Nanobody variants against a Rahnella helix-turn-helix protein

The target is a helix-turn-helix domain-containing protein from Rahnella: MFAKDYLIIDPSGGGFHRCYEFLRENLNILDPERILIVSSAVDMLMLELLLKKEFKFLKKKSDLVDVERSVEQFIQLQGSAINKEEFNYNITKMEEKVLVMMMSGLSVTSISNILKLSVKTISVHKCNSLRKIGVDASSSSALFFLHKHAVGNRIVR

The starting binder is a nanobody, numbered sequentially along its chain: QLQLVESGGGLVQAGGSMRLSCAASGTILYLRLGWHRQAPGKQRELVARISLVSITYDDSVKGRFTISRDNTKNTVYLQMNSLKVEDTAVYYCAALDPYYEVGEVPETYWGQGTQVTVSS

Co-folded model of the target and the binder:
Amino acid sequence: MFAKDYLIIDPSGGGFHRCYEFLRENLNILDPERILIVSSAVDMLMLELLLKKEFKFLKKKSDLVDVERSVEQFIQLQGSAINKEEFNYNITKMEEKVLVMMMSGLSVTSISNILKLSVKTISVHKCNSLRKIGVDASSSSALFFLHKHAVGNRIVR
Amino acid sequence: QLQLVESGGGLVQAGGSMRLSCAASGTILYLRLGWHRQAPGKQRELVARISLVSITYDDSVKGRFTISRDNTKNTVYLQMNSLKVEDTAVYYCAALDPYYEVGEVPETYWGQGTQVTVSS
């Protein structure tokens, strides 16, 4: 009888790209219901959007004494079989690449240099992708993403 | 504190259509959202569930009901077509915040409900 195991992943230690690539490459053999991601709210949103899967999440920097109990509670919330449809927001491969690089902490200038595209073009890809998921300048969600972009510039501190 | 306000309920003839709306006081972008219903003398049951990336329907409403969301308006909708007398219930909007700390219990936020009555 196989023991039931859960995989715990933390993308927020500067490892968003590594976590994204690991999941992207291994979801064909890993059960998403058995994966717990310890993350920030922005990492949670982007991983679900880009991988097109729901995951179980837990905030980073929680009290260590409660981790085991909280993990057990999240596991027990797993539902019965349900018919699912997946959304497609039509995020392009270039938009995906830009989003992953931004989530990995790269500046717009660095992305511009790496992709050999102007800063303006990088910004267009970012804005188009955010608009597709309903995040625009007039919504509360737009401030969340704009703040992440500004905080990314300050993370170099 | 997230607040949910349902609207759009009322009386409708069997075979008719109705759309429910649920306005949230904050961002719904990452929330697990849904509609539940409670008929007289019955337990509350899931009708439809929507996340950023997936939708699930109860078998009894599949093909007749459509859940949707507008992230810019922080609003969730339930379009109900081909209504039956059996669909008569109080419909509740629900939201679960999947992003919580170790030691917290995930909270489901509920609206106050809107009555849907289907007459024969």
């Amino acid at each position: 009888m196989f023991a039931k195991d859960y995989l715990i992943i933390d993308p927020s230690g500067g490892g968003f790209h590594r976590c994204y690539e690991f999941l992207r490459e291994n979801l064909n053999i890993l059960d998403p219901e058995r994966i717990l991601i310890v993350s920030s709210a922005v990492d949670m949103l982007m991983l679900e959007l880009l991988l097109k899967k729901e995951f179980k999440f837990l905030k980073k920097k929680s009290d260590l004494v409660d981790v085991e109990r909280s993990v057990e509670q999240f596991i027990q919330l797993q539902g019965s079989a349900i018919n699912k449809e997946e959304f497609n927001y039509n995020i392009t491969k270039m938009e995906e690449k830009v989003l992953v690089m931004m989530m990995s902490g790269l500046s717009v200038t660095s992305i511009s240099n790496i992709l050999k595209l102007s800063v303006k073009t990088i910004s267009v890809h970012k804005c188009n992708s955010l608009r597709k998921i309903g995040v625009d300048a007039s919504s509360s969600s737009a401030l969340f993403f704009l703040h992440k972009h500004a905080v990314g510039n300050r993370i170099v501190r | 504190q997230l607040q949910l306000v349902e609207s759009g309920g009322g009386l409708v003839q069997a075979g008719g259509s109705m759309r429910l709306s649920c306005a949230a006081s904050g961002t719904i972008l990452y929330l697990r959202l849904g509609w539940h219903r409670q008929a007289p003398g019955k337990q509350r049951e899931l009708v439809a569930r929507i996340s950023l990336v997936s939708i699930t329907y109860d078998d009894s409403v599949k093909g007749r009901f459509t859940i949707s969301r507008d992230n810019t308006k922080n609003t969730v909708y339930l379009q109900m077509n081909s209504l039956k007398v059996e669909d008569t219930a109080v419909y509740y909007c629900a939201a679960l915040d999947p992003y919580y700390e170790v030691g917290e219990v995930p909270e489901t936020y509920w609206g106050q409900g809107t009555q849907v009555t289907v007459s024969s």

All structures and binding effects described here are predicted by computation, not measured at the bench.

The first variant changes binder Arg32 to Trp, Ser51 to Tyr and Ile55 to Gln, which reads as a large loss for predicted binding. In the parent sequence, Arg32 forms salt bridges with target Glu48 and Glu54 and a hydrogen bond to the backbone of target Phe55. Ser51 also hydrogen bonds to target Glu54, while Ile55 lies against target Phe87. The variant has no reliable pose, so its contacts are unknown, but bulky rings plausibly disrupt the polar network around the glutamates.

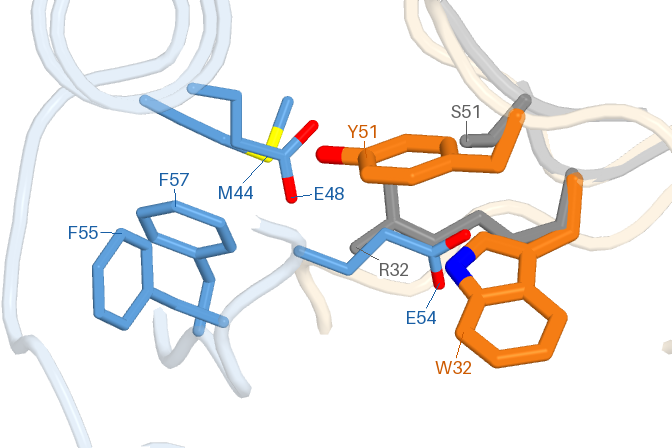
Arg32 to Trp and Ser51 to Tyr are overlaid on the parent pose near target Glu48, Glu54 and Phe55, with old side chains gray, new ones orange and target residues blue. Here and below, any dashes link polar atoms that lie close in one sampled model; the discussion ignores those that don't recur across predictions.

For the binder in complex with the target, Tyr100 to Phe with Glu101 to Tyr is predicted to be affinity-neutral. Phe100 keeps the backbone hydrogen bond to target Lys59 and adds packing on target Leu58. Tyr101 rests on target Lys59, as the glutamate does, and also reaches target Lys61. These CDR3 positions seem tolerant, but the added contacts bring no clear benefit and the parent sequence stays.

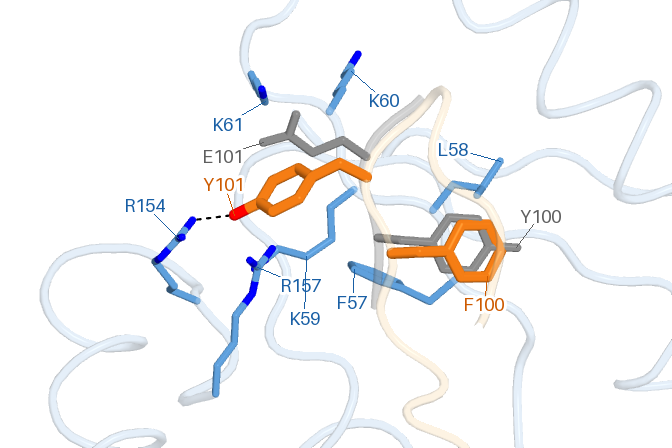
Tyr100 to Phe and Glu101 to Tyr are shown with target Leu58, Lys59 and Lys61.

The modeling suggests that Arg49 to Phe with Tyr99 to Asp greatly loosens binding relative to the parent sequence. Binder Arg49 normally makes a salt bridge to target Glu54, and Tyr99 lies across target Ser40, Ala41, Met44 and Lys59. No dependable complex emerges. Phenylalanine cannot replace the salt bridge, and aspartate brings a charge to a partly nonpolar patch, so either mutation could be responsible.

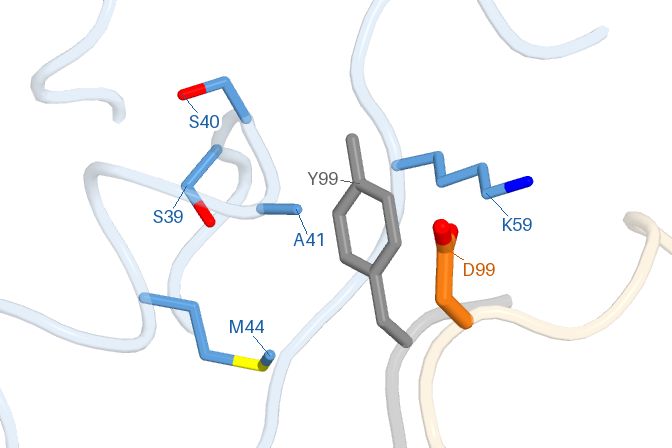
Tyr99 to Asp is overlaid on the parent pose beside target Ala41, Met44 and Lys59.

With Arg32 to Asn and Arg49 to Tyr in place, predicted binding is far weaker than for the parent sequence. Both binder arginines pair with target Glu54, and Arg32 also pairs with target Glu48. The neutral replacements cannot be placed with confidence, but they probably leave this acidic patch without a countercharge.

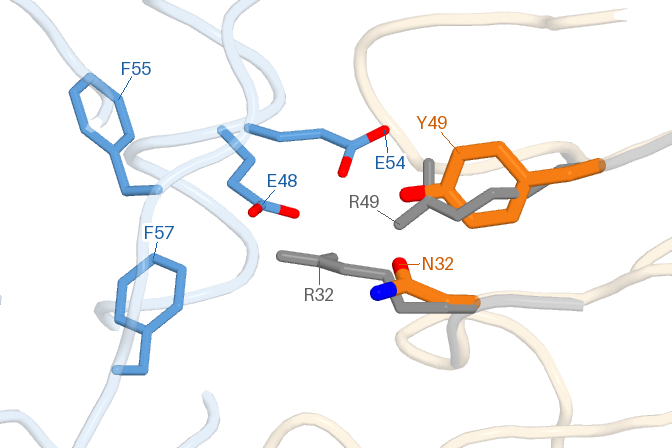
Arg32 to Asn and Arg49 to Tyr are overlaid on the parent pose near target Glu48 and Glu54.

Ser51 to Tyr, Thr56 to Leu and Tyr99 to Leu have a joint consequence for predicted complex formation: a large loss. In the parent sequence these residues form hydrogen bonds, Ser51 to target Glu54, Thr56 to the backbone of target Asn83, and Tyr99 to the backbone of target Ser39 and Ala41. The new pose is uncertain. Crowding by Tyr51, shared with the first variant, is a possible cause, though neither variant isolates it.

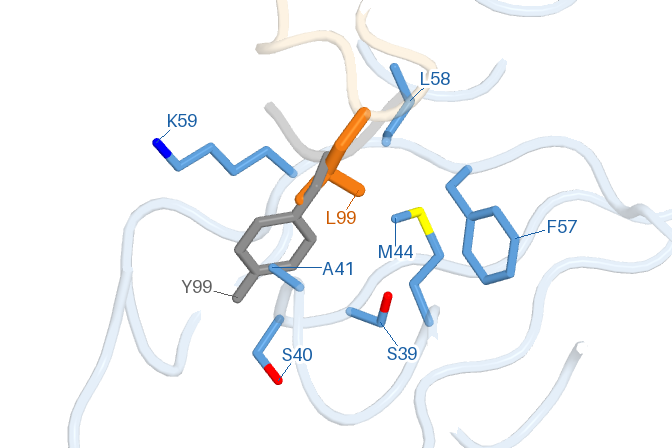
Tyr99 to Leu is shown with target Ser39, Ala41, Met44 and Phe57.

Taken together, Tyr30 to Glu and Arg32 to Ala amount to a large loss for computed binding. Binder Tyr30 ordinarily covers target Met44, close to where Arg32 engages the glutamates. The variant finds no well-defined position on the target. Removing a positive charge while adding a negative one near target Glu48 may turn attraction into repulsion.

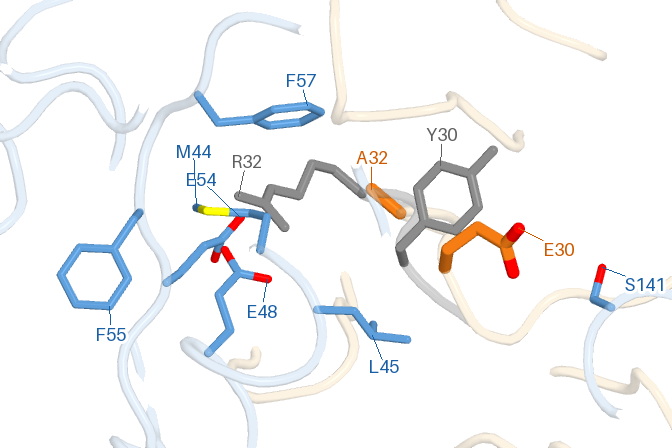
Tyr30 to Glu and Arg32 to Ala appear with target Met44, Glu48 and Glu54.

The variant carrying Arg49 to Leu, Glu101 to Asp and Val102 to Ile is predicted to reduce affinity for the target. In the parent sequence, Glu101 touches target Lys59, and Val102 sits among target Leu58, Asp66 and Ser70. The new contacts are unresolved. Since both CDR3 mutations are conservative, losing the salt bridge from binder Arg49 to target Glu54 is the likelier explanation.

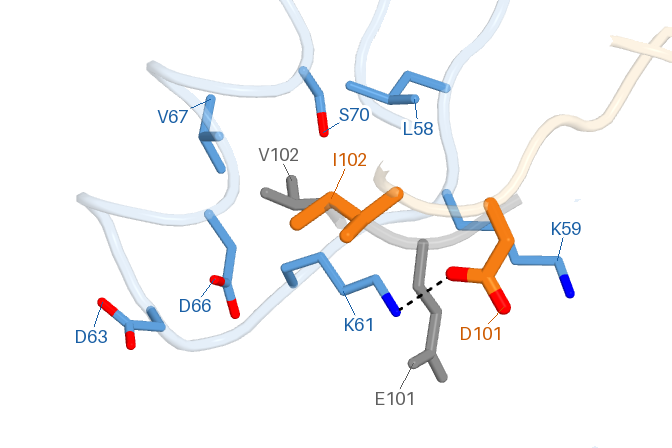
Glu101 to Asp and Val102 to Ile are shown near target Leu58, Lys59, Asp66 and Ser70.

The calculations suggest that Val53 to Leu, Ser54 to Thr and Tyr57 to Ala together loosen binding sharply. In the parent CDR2, Val53 packs against target Lys52 and Lys53 and pairs its backbone with target Phe87, while Ser54 hydrogen bonds to target Glu54. Binder Tyr57 has no consistent target contact. The variant lacks a trustworthy pose, so one can only infer that extra bulk disturbs a close fit, or that Tyr57 supports the loop.

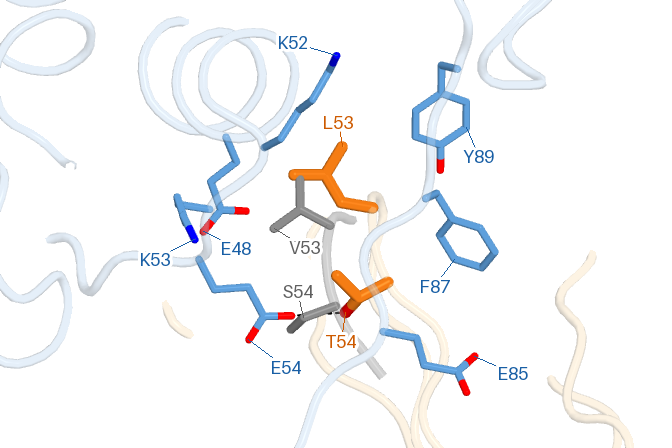
Val53 to Leu and Ser54 to Thr appear with target Lys52, Lys53, Glu54 and Phe87.

With Val53 to Asn, Ser54 to Lys and Ile55 to Arg in place, binding is expected to be much weaker than for the parent sequence. Binder Val53 and Ile55 normally make backbone hydrogen bonds to target Phe87 and Glu85, much as neighboring strands do. No convincing arrangement is found for the variant. Positive charges might seem to suit the nearby target glutamates, but long side chains may upset this close pairing.

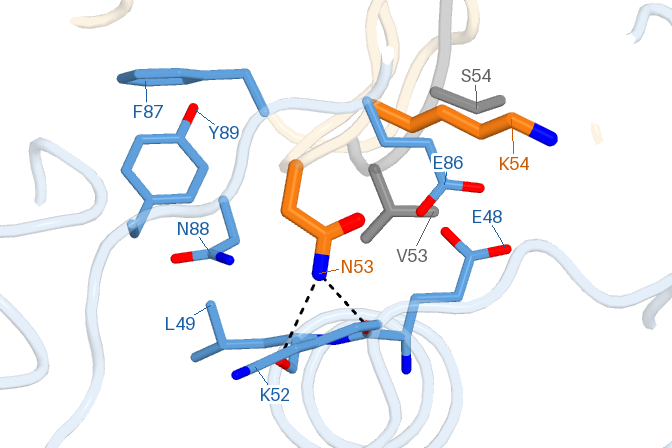
Val53 to Asn and Ser54 to Lys are shown with target Lys52, Glu86 and Phe87.

Tyr30 to Phe and Ile55 to Thr have this effect on predicted complex formation: a large gain. Where binder Tyr30 contacts only target Met44, Phe30 nestles against target Ala41, Met44, Leu45 and Ala150. Thr55 preserves the backbone bond to target Glu85 and the packing on target Phe87. Elsewhere, binder Val53 gains contact with target Glu48, while Thr56 loses its bond to target Asn83 and Val102 leaves target Asp66. Dropping the hydroxyl plausibly lets the ring settle into a nonpolar patch, although Thr55 may contribute too. This variant becomes the parent sequence.

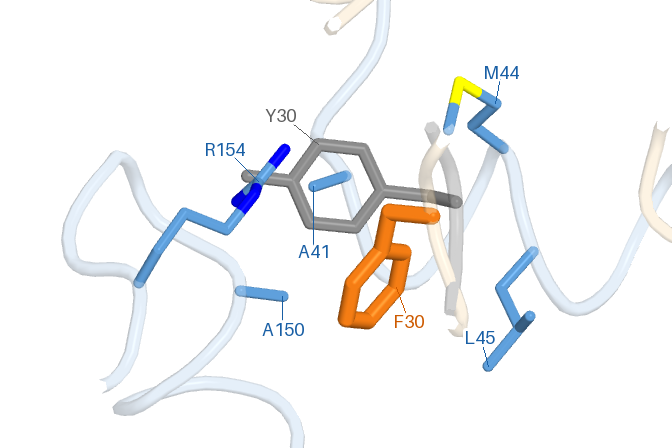
Tyr30 to Phe is shown with target Ala41, Met44, Leu45 and Ala150.

Against the new parent sequence, Arg32 to Ser, Tyr100 to Phe and Val102 to Pro come out as a loss for predicted binding. Ser32 makes no lasting target contact, so the arginine's salt bridges and its bond to target Phe55 disappear. Phe100 trades target Phe74 for Leu58. Pro102 lies against target Leu58, Lys59 and Lys61, but lacks the valine's contact with target Ser70 and backbone bond to target Lys61. The missing arginine probably matters most, and a new hydrogen bond from binder Asp59 to target Asn83 does not make up the difference.

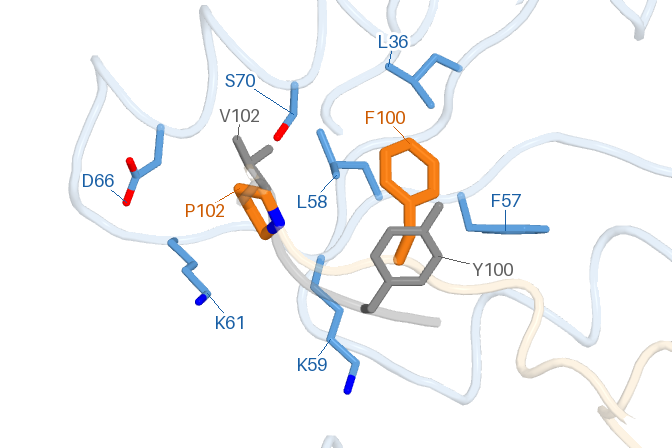
Tyr100 to Phe and Val102 to Pro appear beside target Leu58, Lys59, Lys61 and Ser70.

For the binder on this target, combining Val53 to Tyr, Ser54 to Arg and Tyr100 to Met is a strongly affinity-reducing change in the prediction. The parent Val53 is surrounded by target Glu48, Lys52, Lys53 and Glu54, with Ser54 bonded to target Glu54 and Tyr100 touching target Phe74. The variant's placement is unreliable, but the result again suggests that this CDR2 turn has little room for large residues.

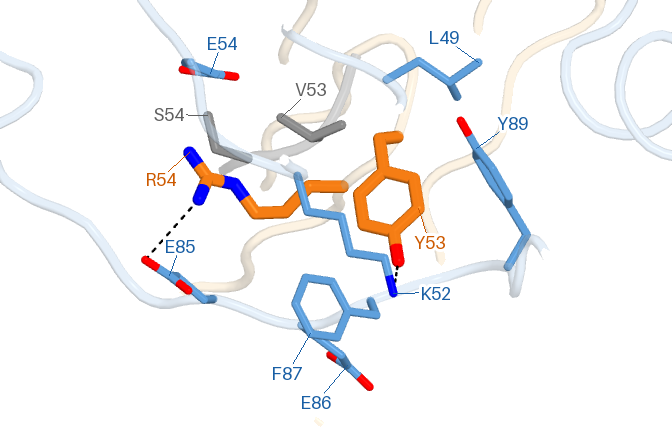
Val53 to Tyr and Ser54 to Arg are shown near target Lys52, Glu54 and Phe87.

The modeled complex suggests that Leu52 to Ile with Tyr100 to Phe loosens binding greatly. Like the leucine, binder Ile52 meets target Leu45, Leu49 and Tyr89 and hydrogen bonds to that tyrosine through its backbone. Phe100 shifts from target Phe74 to Leu58 and keeps its backbone bond to target Lys59. These contacts do not explain so large a drop. Because Phe100 appears earlier in a neutral variant, suspicion falls on the fit of the beta-branched isoleucine.

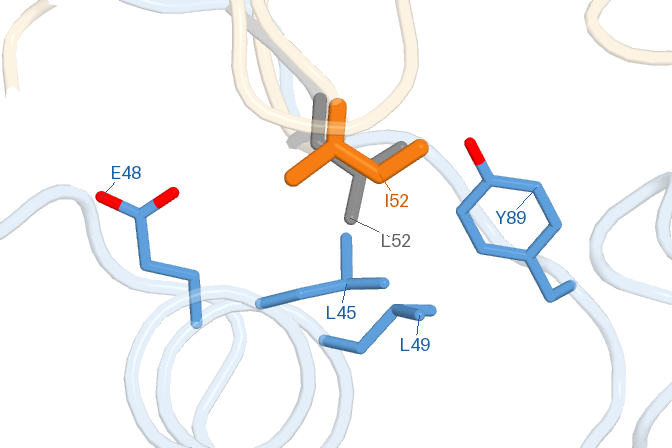
Leu52 to Ile is shown with target Leu45, Leu49 and Tyr89.

With Val53 to Asp, Ser54 to His and Tyr100 to Phe in place, computed binding is far weaker than for the parent sequence. No clear binding geometry results. Judging from the parent contacts, binder Asp53 would put a negative charge beside target Glu48 and Glu54, and His54 may be too large to reproduce the serine's hydrogen bond.

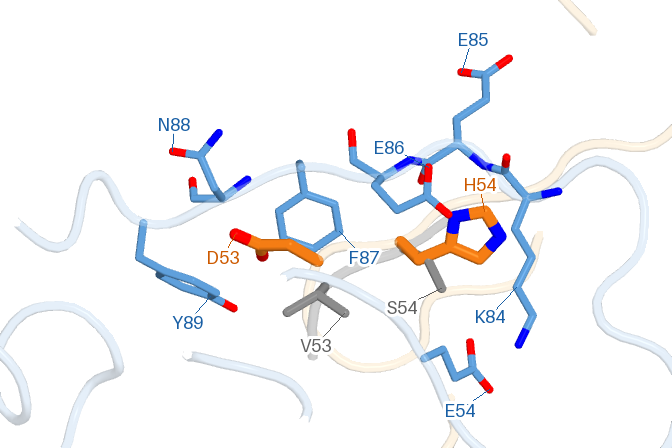
Val53 to Asp and Ser54 to His are overlaid on the parent pose near target Glu54, Glu86 and Phe87.

Arg32 to Asp with Thr56 to Tyr has this consequence for modeled complex formation: a large loss. Binder Thr56 only grazes target Ile82, Asn83 and Lys84 in the parent sequence, whereas Arg32 is paired with target Glu48 and Glu54. The variant cannot be positioned reliably. Charge reversal facing the glutamates is the most natural explanation, though the bulk of Tyr56 could add to it.

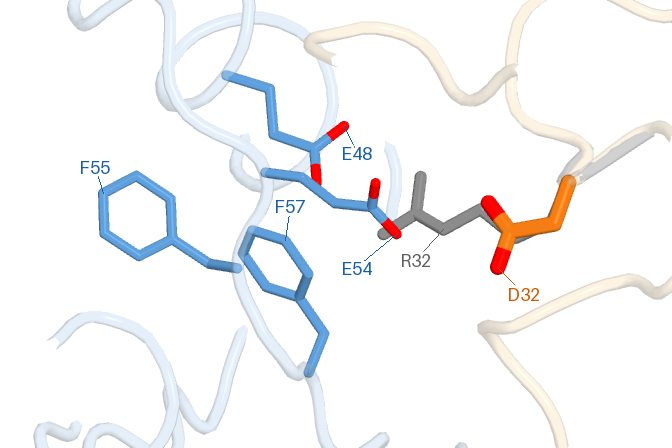
Arg32 to Asp is overlaid on the parent pose beside target Glu48, Glu54 and Phe55.

As a set, Tyr99 to Leu, Tyr100 to Phe and Glu101 to Tyr read as a gain for predicted binding. Leu99 gives up the tyrosine's hydrogen bonds to the backbone of target Ser39 and Ala41 and sits against target Ala41, Met44, Phe57 and Lys59. Phe100 now leans on target Lys59 without the backbone bond, and Tyr101 leaves that lysine and only brushes target Phe57. The latter two mutations are neutral as a pair in the starting sequence, so nonpolar packing by Leu99 is the likely, though not isolated, source of the gain. That would also point to Tyr51 or Leu56 as the trouble in the earlier Leu99 variant. All three mutations are kept.

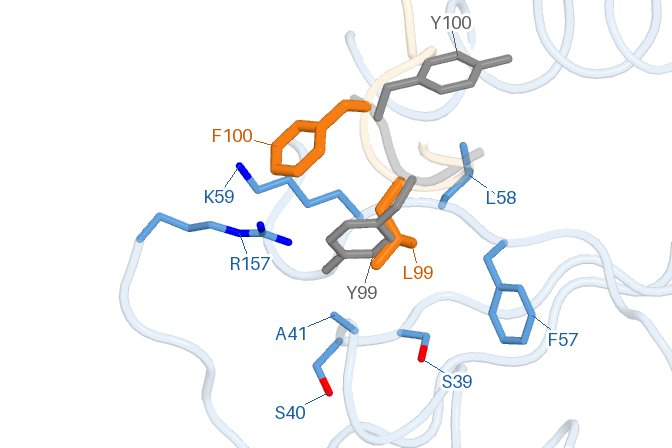
Tyr99 to Leu and Tyr100 to Phe are shown with target Ala41, Phe57 and Lys59.

The best design overall carries Tyr30 to Phe, Ile55 to Thr, Tyr99 to Leu, Tyr100 to Phe and Glu101 to Tyr, and is predicted to bind far better than the start, with a confidently modeled interface: QLQLVESGGGLVQAGGSMRLSCAASGTILFLRLGWHRQAPGKQRELVARISLVSTTYDDSVKGRFTISRDNTKNTVYLQMNSLKVEDTAVYYCAALDPLFYVGEVPETYWGQGTQVTVSS

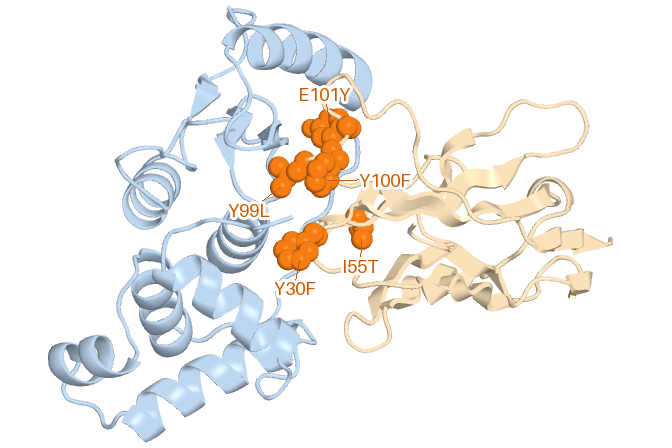
The whole final complex is shown with the target pale blue, the binder pale orange and side chains that differ from the start as orange spheres.

The predictions favor a binder that meets target Glu48 and Glu54 with positive charge and small hydrogen-bonding groups, supplied by Arg32, Arg49, Ser51 and Ser54. Every variant replacing one of these fares worse, though always alongside other mutations. They also favor a compact CDR2, with binder Leu52 against target Leu45, Leu49 and Tyr89, and binder Val53 and Thr55 pairing their backbones with target Phe87 and Glu85.

Around target Ala41 and Met44, the favored side chains are nonpolar, with Phe at binder position 30 and Leu at 99. Binder positions 100 and 101 appear more permissive and accept aromatic residues. The changes to avoid, on these predictions, are removing either arginine, adding bulk or charge at binder positions 51, 53 and 54, placing acidic residues at 30, 32 or 99, and swapping Leu52 for isoleucine, however conservative that looks.